A phenylalanine sits among the leucines of one helix in the target, a HIT domain-containing protein from Candidatus Kerfeldbacteria. Together with a nearby strand, that helix forms the site for an 83-residue minibinder.

Target sequence: MENCPYCQDATTPPPEQFYETKLFRVLVARNALVDGHVVIMPKAHEPHIQSFSLDQFEELSYLLKKVPFYAMRETSAPGYTLFMSDGTPEVSQVAHLQIHVLPRKYSDDSLQSIGEAVGKITFTLDDAKLATEVKEMKDLMQLPQDTPANS

Starting binder sequence: DDEEEEERLFEELLKLLIPMPGDDEVSRDIKEELKRVLPEMKENGINDFKLFISVFYEGDKQYVSFAIVDPNGKVNEFDYELR

Structure prediction before any mutation:
Amino acid sequence: MENCPYCQDATTPPPEQFYETKLFRVLVARNALVDGHVVIMPKAHEPHIQSFSLDQFEELSYLLKKVPFYAMRETSAPGYTLFMSDGTPEVSQVAHLQIHVLPRKYSDDSLQSIGEAVGKITFTLDDAKLATEVKEMKDLMQLPQDTPANS
Amino acid sequence: DDEEEEERLFEELLKLLIPMPGDDEVSRDIKEELKRVLPEMKENGINDFKLFISVFYEGDKQYVSFAIVDPNGKVNEFDYELR
Repeated sequence: MENCPYCQDATTPPPEQFYETKLFRVLVARNALVDGHVVIMPKAHEPHIQSFSLDQFEELSYLLKKVPFYAMRETSAPGYTLFMSDGTPEVSQVAHLQIHVLPRKYSDDSLQSIGEAVGKITFTLDDAKLATEVKEMKDLMQLPQDTPANS
Repeated sequence: DDEEEEERLFEELLKLLIPMPGDDEVSRDIKEELKRVLPEMKENGINDFKLFISVFYEGDKQYVSFAIVDPNGKVNEFDYELR
């Protein structure tokens, strides 16, 4: 889609991006719900997860094992919430699927009431804070992933 | 073939709930719970929904919460304690 801000770019990744695969981008959320909020999104304009190819699902599975681990590590969070709005264009005129990774505090956090957390924006990162968070996540993603806890 | 692709889609959605590759018992338990719920979700227009999956760690315990909110605001939620 020509006017979708998320369908860009072949040549210059957005300043929020700290990681990518062949089919996905991973970005720091400039308009964050929680500290450490990051977003996984397909490079292609996909409004519905049902439309993902098998290759997209395979890359997403890889990312969902990797990205929340490092987001929790950066924030020292004991948990995370994945959130997505499939097919719902709540924040833009163009539906481009975003999978939000939200580091979470213990189970008594108000975000445990999942239906109440939908769509809220808590704060906006300025350019300096964004650049710092992007650099921190880039550095973390290069570290070897520890053995998964408590297998 | 269309049914086989739909089952593959549900299997891929279930992978969103699997925090550790290769834990077949945990994966099986989660799959069995969602197989009970997913036909209901398909009937309720799964194409336009919000999905929440929360994972928390406390000592050697893992807690998973799952919620789907349909376009009418109806919430289908359950919790599962994993080892």

All structures and outcomes here come from computation, so every gain or loss is a prediction that no experiment has tested.

The binder's first strand, from F49 to Y57, pairs through backbone hydrogen bonds with the target's P78, Y80, L82, M84 and D86. Its first helix lays L9, E12, L13 and L16 across a largely hydrophobic patch that includes the target's I49, L60, L64 and that phenylalanine, F57. Each trial edits the parent sequence, meaning the best binder so far, and is judged against it.

The first trial makes R8→K, and predicted affinity holds steady. The arginine only grazes the target's L54, and the lysine finds no lasting partner. Both are long and positively charged, and there is little contact to lose, so the parent sequence stays.

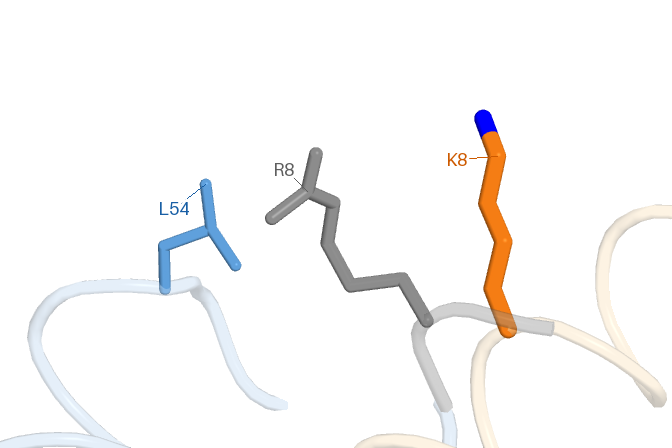
R8→K near the target's L54, with the old side chain in gray, the new one in orange and target residues in blue. Throughout, dashed lines are the polar contacts of just the one model drawn; only those that persist from model to model count as bonds in the text.

With F52→I, predicted affinity is again about the same. On the binder's strand, the phenylalanine lies against the target's F83, I114 and V118, and the smaller isoleucine keeps the first two. New contacts from the binder's helix to the target's L54 and S61 may offset the loss. The edit is not kept.

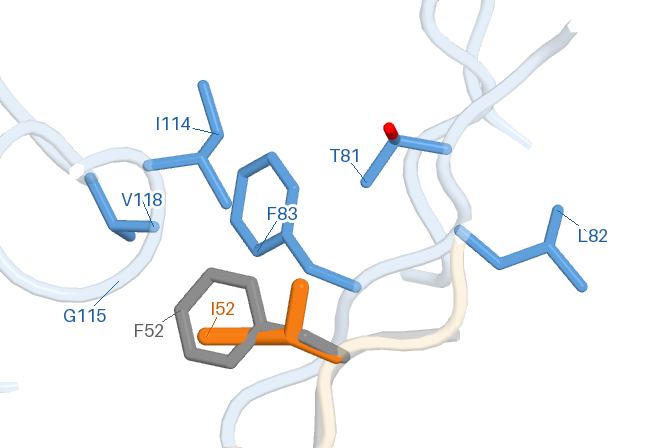
F52→I among the target's F83, I114, G115 and V118.

L13→F is expected to bind about as well as the parent sequence. The ring retains the leucine's contact with the target's I49 and also reaches F57. However, the binder's E12 loses that same F57, and its L16 trades the target's L64 for S61. The larger side chain seems to redistribute the packing without improving it, and leucine remains.

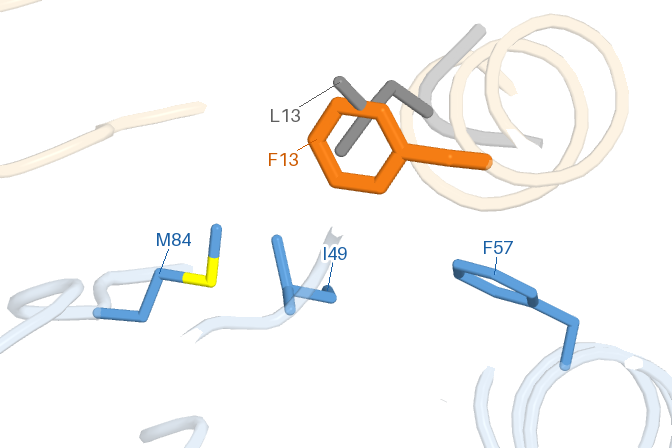
L13→F beside the target's I49, F57 and M84.

I46→M leaves predicted affinity where it was. Neither side chain at this binder loop position makes a lasting contact with the target, which probably explains why the hydrophobic swap matters so little.

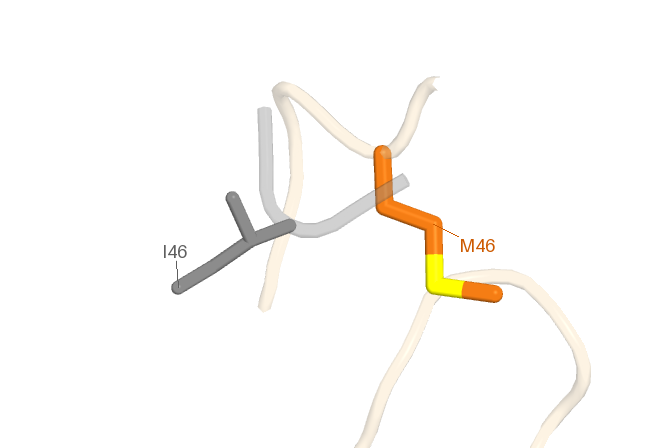
I46→M, with the old binder laid onto the new pose and no target residue close enough to draw.

The pair D48→N and F49→Y also makes no real difference to predicted affinity. Position 48 only skirts the target either way. The tyrosine gives up the phenylalanine's packing against the target's M84 and D86, along with its backbone hydrogen bond to D86, while the binder's L16 gains contacts. This end of the strand pairing appears able to loosen at little net cost. Neither edit is retained.

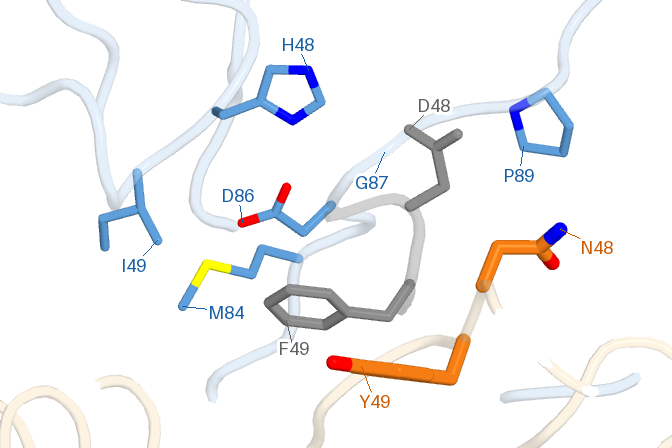
D48→N and F49→Y near the target's H48, M84, D86 and G87.

When L16→A is combined with F56→M, predicted affinity rises. The leucine reached the target's I49, L60 and L64, whereas the alanine sits against L60 and S61. The methionine keeps the phenylalanine's contacts with the target's P78, G79, R104 and Y106, dropping only S107, and the binder's S54 gains a hydrogen bond to R104. A small helix residue and a flexible strand residue may let the binder settle more comfortably, though their contributions cannot be separated. Both enter the parent sequence.

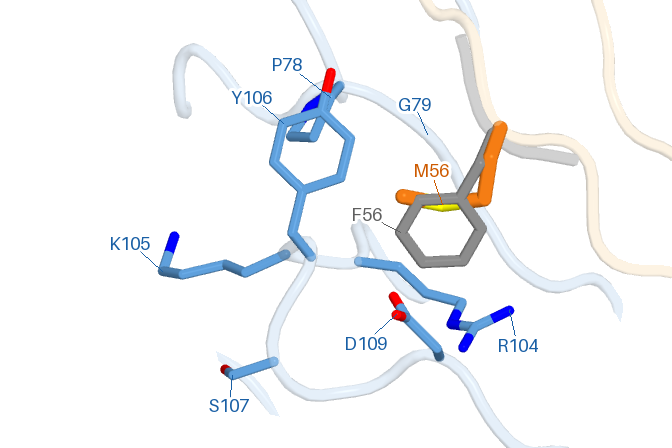
F56→M beside the target's P78, G79, R104 and Y106.

A16→I with F52→L is expected to be a weaker binder. The isoleucine adds the target's F57 and L64 to the alanine's contacts. The leucine keeps the target's F83 and I114, loses G115 and gains T81 and L111. The broader contacts do not explain the decline. A β-branched residue may suit the helix poorly, or the flat ring may be missed on the strand, and both edits are discarded.

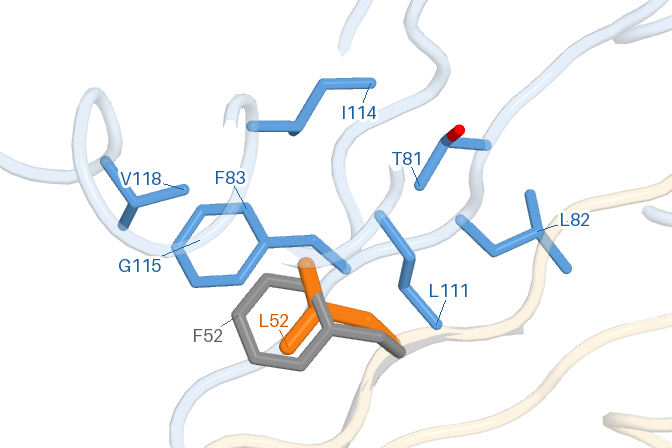
F52→L among the target's T81, F83, L111, I114 and G115.

Predicted affinity falls with E12→H and A16→K. The glutamate lay along the target's L54 and F57, but the histidine merely brushes F57. The lysine keeps the target's S61 and loses L60, plausibly because a long, charged side chain is ill suited to that hydrophobic spot. Hydrogen bonds from the binder's strand to the target's R104 and Y106 also disappear. The parent sequence stands.

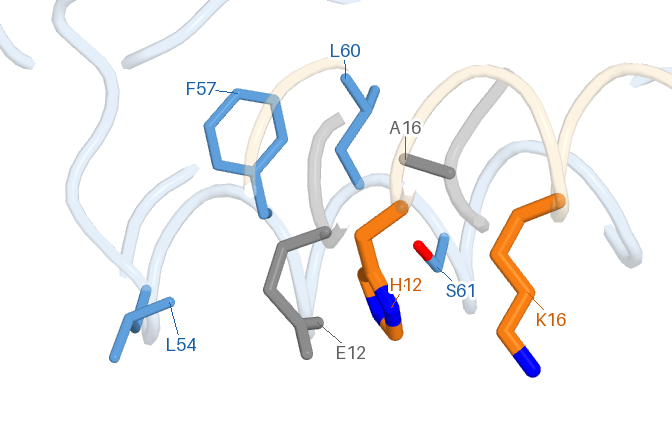
E12→H and A16→K facing the target's L54, F57, L60 and S61.

The next trial, A16→N with S65→E, lowers predicted affinity. The polar asparagine loses the target's L60 and hardly reaches S61, while the glutamate, on the binder's second strand, comes up against the target's L111. Either could be costly: asparagine is a poor helix former, and a leucine offers nothing to a negative charge. Neither is kept.

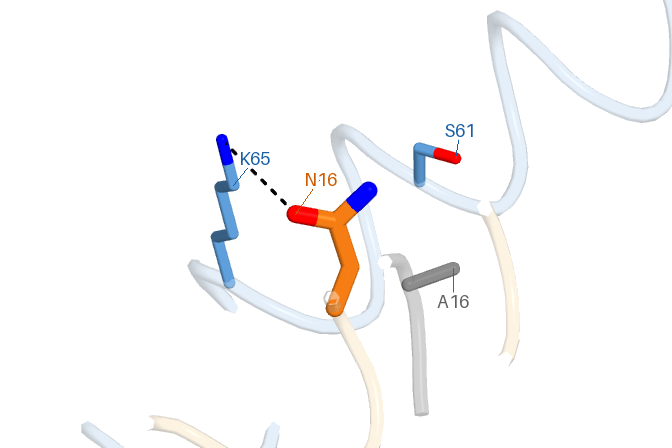
A16→N near the target's S61 and K65, with the old binder laid onto the new pose.

L9→R together with E12→L leaves predicted affinity essentially unchanged. In place of the leucine's glancing contacts, the arginine hydrogen bonds to the backbone of the target's Q50 and F52. The new leucine at 12 covers the target's L54 and F57, just as the glutamate did. The binder's S54 loses its bond to the target's R104, so gains and losses may cancel, and the pair is set aside.

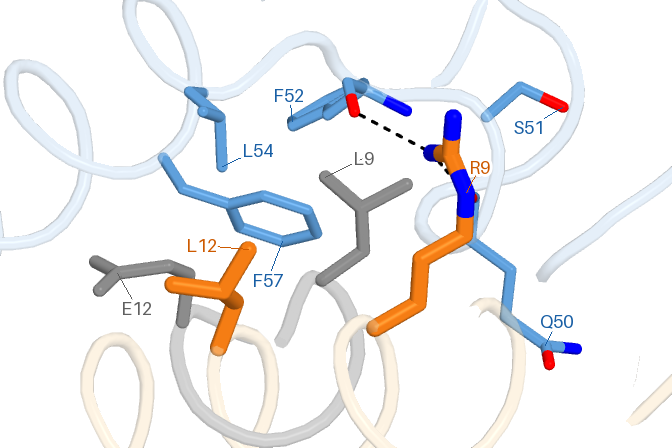
L9→R and E12→L beside the target's Q50, S51, F52, L54 and F57.

For L9→H and L51→M, the expected binding strength matches that of the parent sequence. The histidine rests on the target's F57. The methionine preserves both the packing and the backbone hydrogen bond with the target's M84, as one might expect of a similarly sized hydrophobic residue. The parent sequence keeps both leucines.

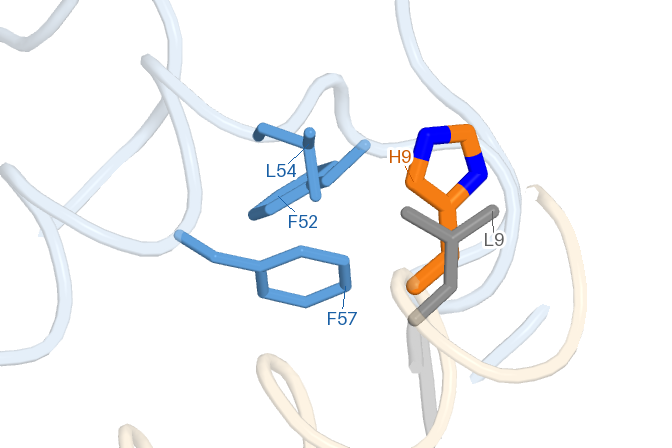
L9→H near the target's F52, L54 and F57.

L38→F, in the binder's second helix, is expected to make a stronger binder. The leucine only grazes the target's Q50, and the phenylalanine has no persistent target contact, so direct packing cannot account for the gain. The binder's L9 does now lie against Q50, which suggests that the ring may act within the binder to adjust how the first helix is presented. The edit joins the parent sequence.

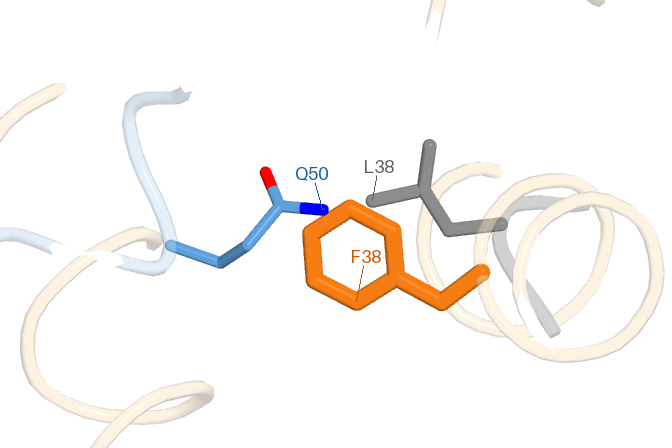
L38→F with the target's Q50.

With I53→L and V55→I, predicted affinity drops. The backbone hydrogen bonds to the target's L82 and Y80 survive, and the leucine even adds packing against L82. Farther off, the binder's L9 shifts from the target's Q50 to L54, and its D48 loses T88. The local contacts give no clear cause, though reshaping these side chains may disturb the strand's fit. Both edits are dropped.

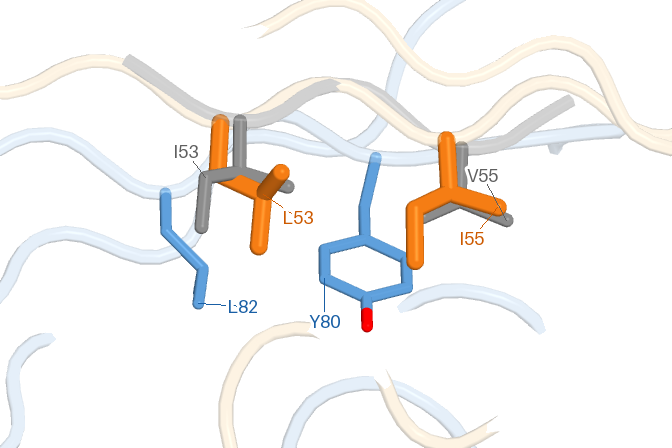
I53→L and V55→I against the target's Y80 and L82.

L9→I and E12→D have no appreciable effect on predicted affinity. The isoleucine keeps the target's F57 but not Q50, and the short aspartate reaches neither L54 nor F57. The binder's L17 picks up the target's L64. The parent sequence is unchanged, but the result suggests that position 12's contacts are dispensable, making A16→K the likelier liability in its earlier pairing with E12→H.

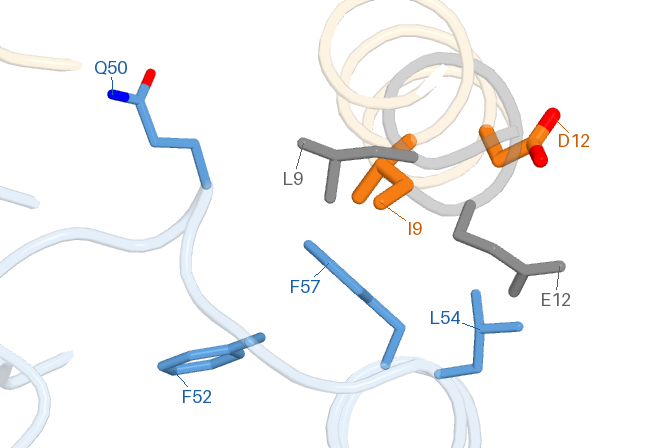
L9→I and E12→D near the target's Q50, F52, L54 and F57.

F52→I is tried again on the present parent sequence, and predicted affinity falls. The isoleucine holds the target's F83 and L111 but loses the ring's contact with G115. Glycine has no side chain, so it leaves a surface that a flat ring can cover well. The same edit was neutral in the starting binder, where the ring met the target's V118 instead, so its value seems to depend on the surrounding fit. Phenylalanine stays.

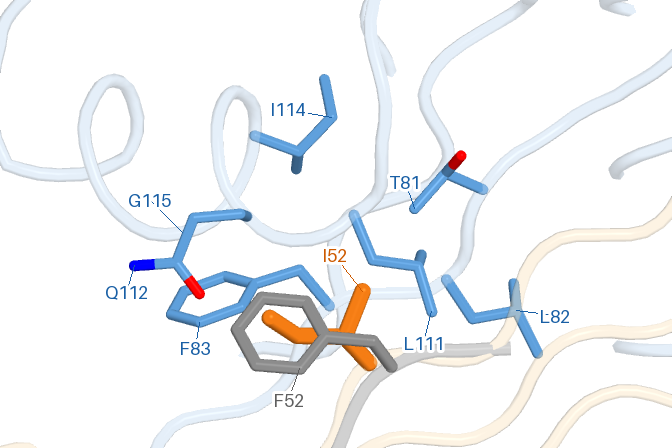
F52→I among the target's F83, L111, I114 and G115.

A binder carrying L13→K and A16→W is expected to be weaker. The lysine leaves the target's I49 for L54, keeps F57 and hydrogen bonds to the backbone of the target's F52. The tryptophan meets the target's F57 and S61 but loses L60. The binder's L9 and E12 both lose F57, as though the added bulk or charge had shifted the helix. Neither edit is adopted.

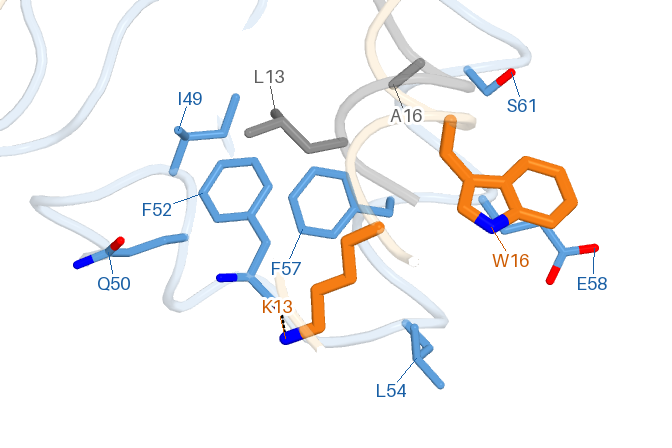
L13→K and A16→W beside the target's I49, F52, L54, F57 and S61.

K15→G with K50→V reduces predicted affinity. The backbone hydrogen bond from position 15 to the target's K65 is lost, perhaps because glycine loosens the helix. On the strand, the lysine stretched over the target's F83 and S85, while the short, uncharged valine reaches only S85. The binder's M56 also loses the target's R104. Either edit could be responsible, and both lysines remain.

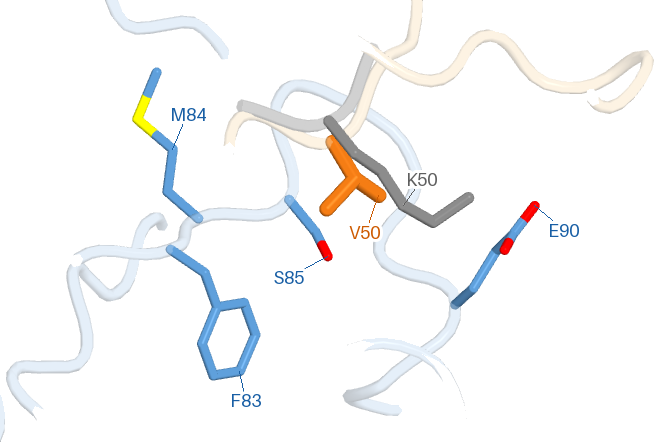
K50→V near the target's F83, S85 and E90.

N47→D and S54→T together raise predicted affinity. The asparagine only skimmed the target, whereas the aspartate forms a backbone hydrogen bond with the target's H48. The threonine keeps the serine's hydrogen bond to the target's T81, and its β-branch may steady the strand. The binder's L9 moves from the target's Q50 to S53 and L54, and its L13 takes up Q50. The credit belongs to the pair, and both are carried forward.

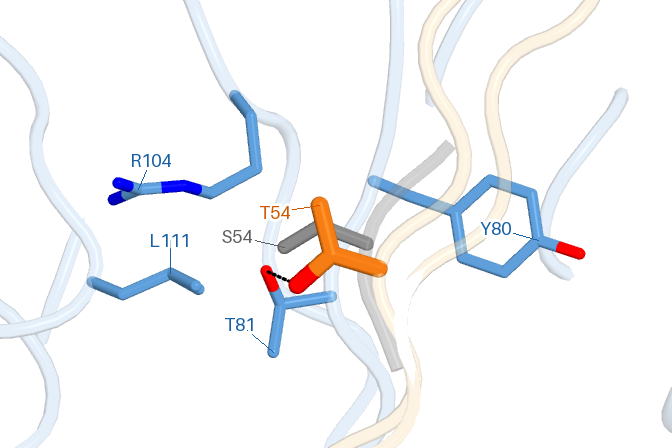
S54→T beside the target's Y80, T81, R104 and L111.

The best design therefore carries L16→A, L38→F, N47→D, S54→T and F56→M. It is expected to be a far stronger binder than the start, and its interface is modelled with confidence.

Final binder sequence: DDEEEEERLFEELLKALIPMPGDDEVSRDIKEELKRVFPEMKENGIDDFKLFITVMYEGDKQYVSFAIVDPNGKVNEFDYELR

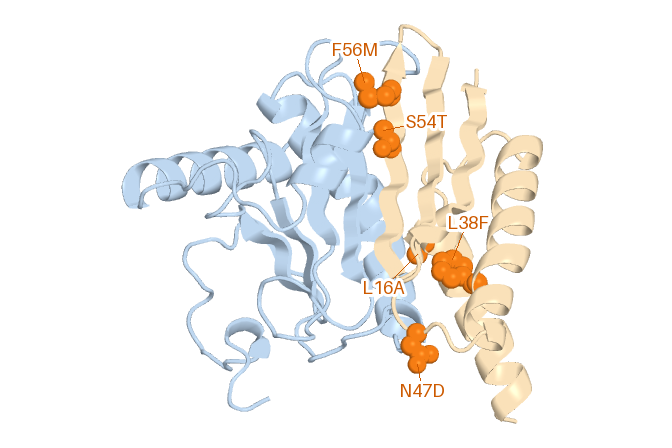
The whole final complex, with the target in pale blue, the binder in pale orange and side chains that differ from the start as orange spheres.

Against this target, the predictions favor a binder strand, positions 49 to 57, paired with the target's backbone from P78 to D86. Along it they favor phenylalanine at 52 over the target's F83 and G115, a long lysine at 50, and isoleucine and valine at 53 and 55. A hydroxyl at 54 serves the target's T81, and methionine at 56 fits beside R104 and Y106. Threonine at 54 is supported only together with aspartate in the loop at 47, and methionine at 56 only together with alanine at 16.

On the binder's first helix, the predictions favor a hydrophobic residue at 13 for the target's I49 and F57, and alanine at 16 against L60 and S61, with phenylalanine at 38 apparently helping indirectly. Positions 8, 9 and 12 tolerate substitution. They argue against larger or polar residues at 16 and glycine at 15, although each was tested alongside another edit, and against giving up the ring at 52 once the rest of the interface is refined.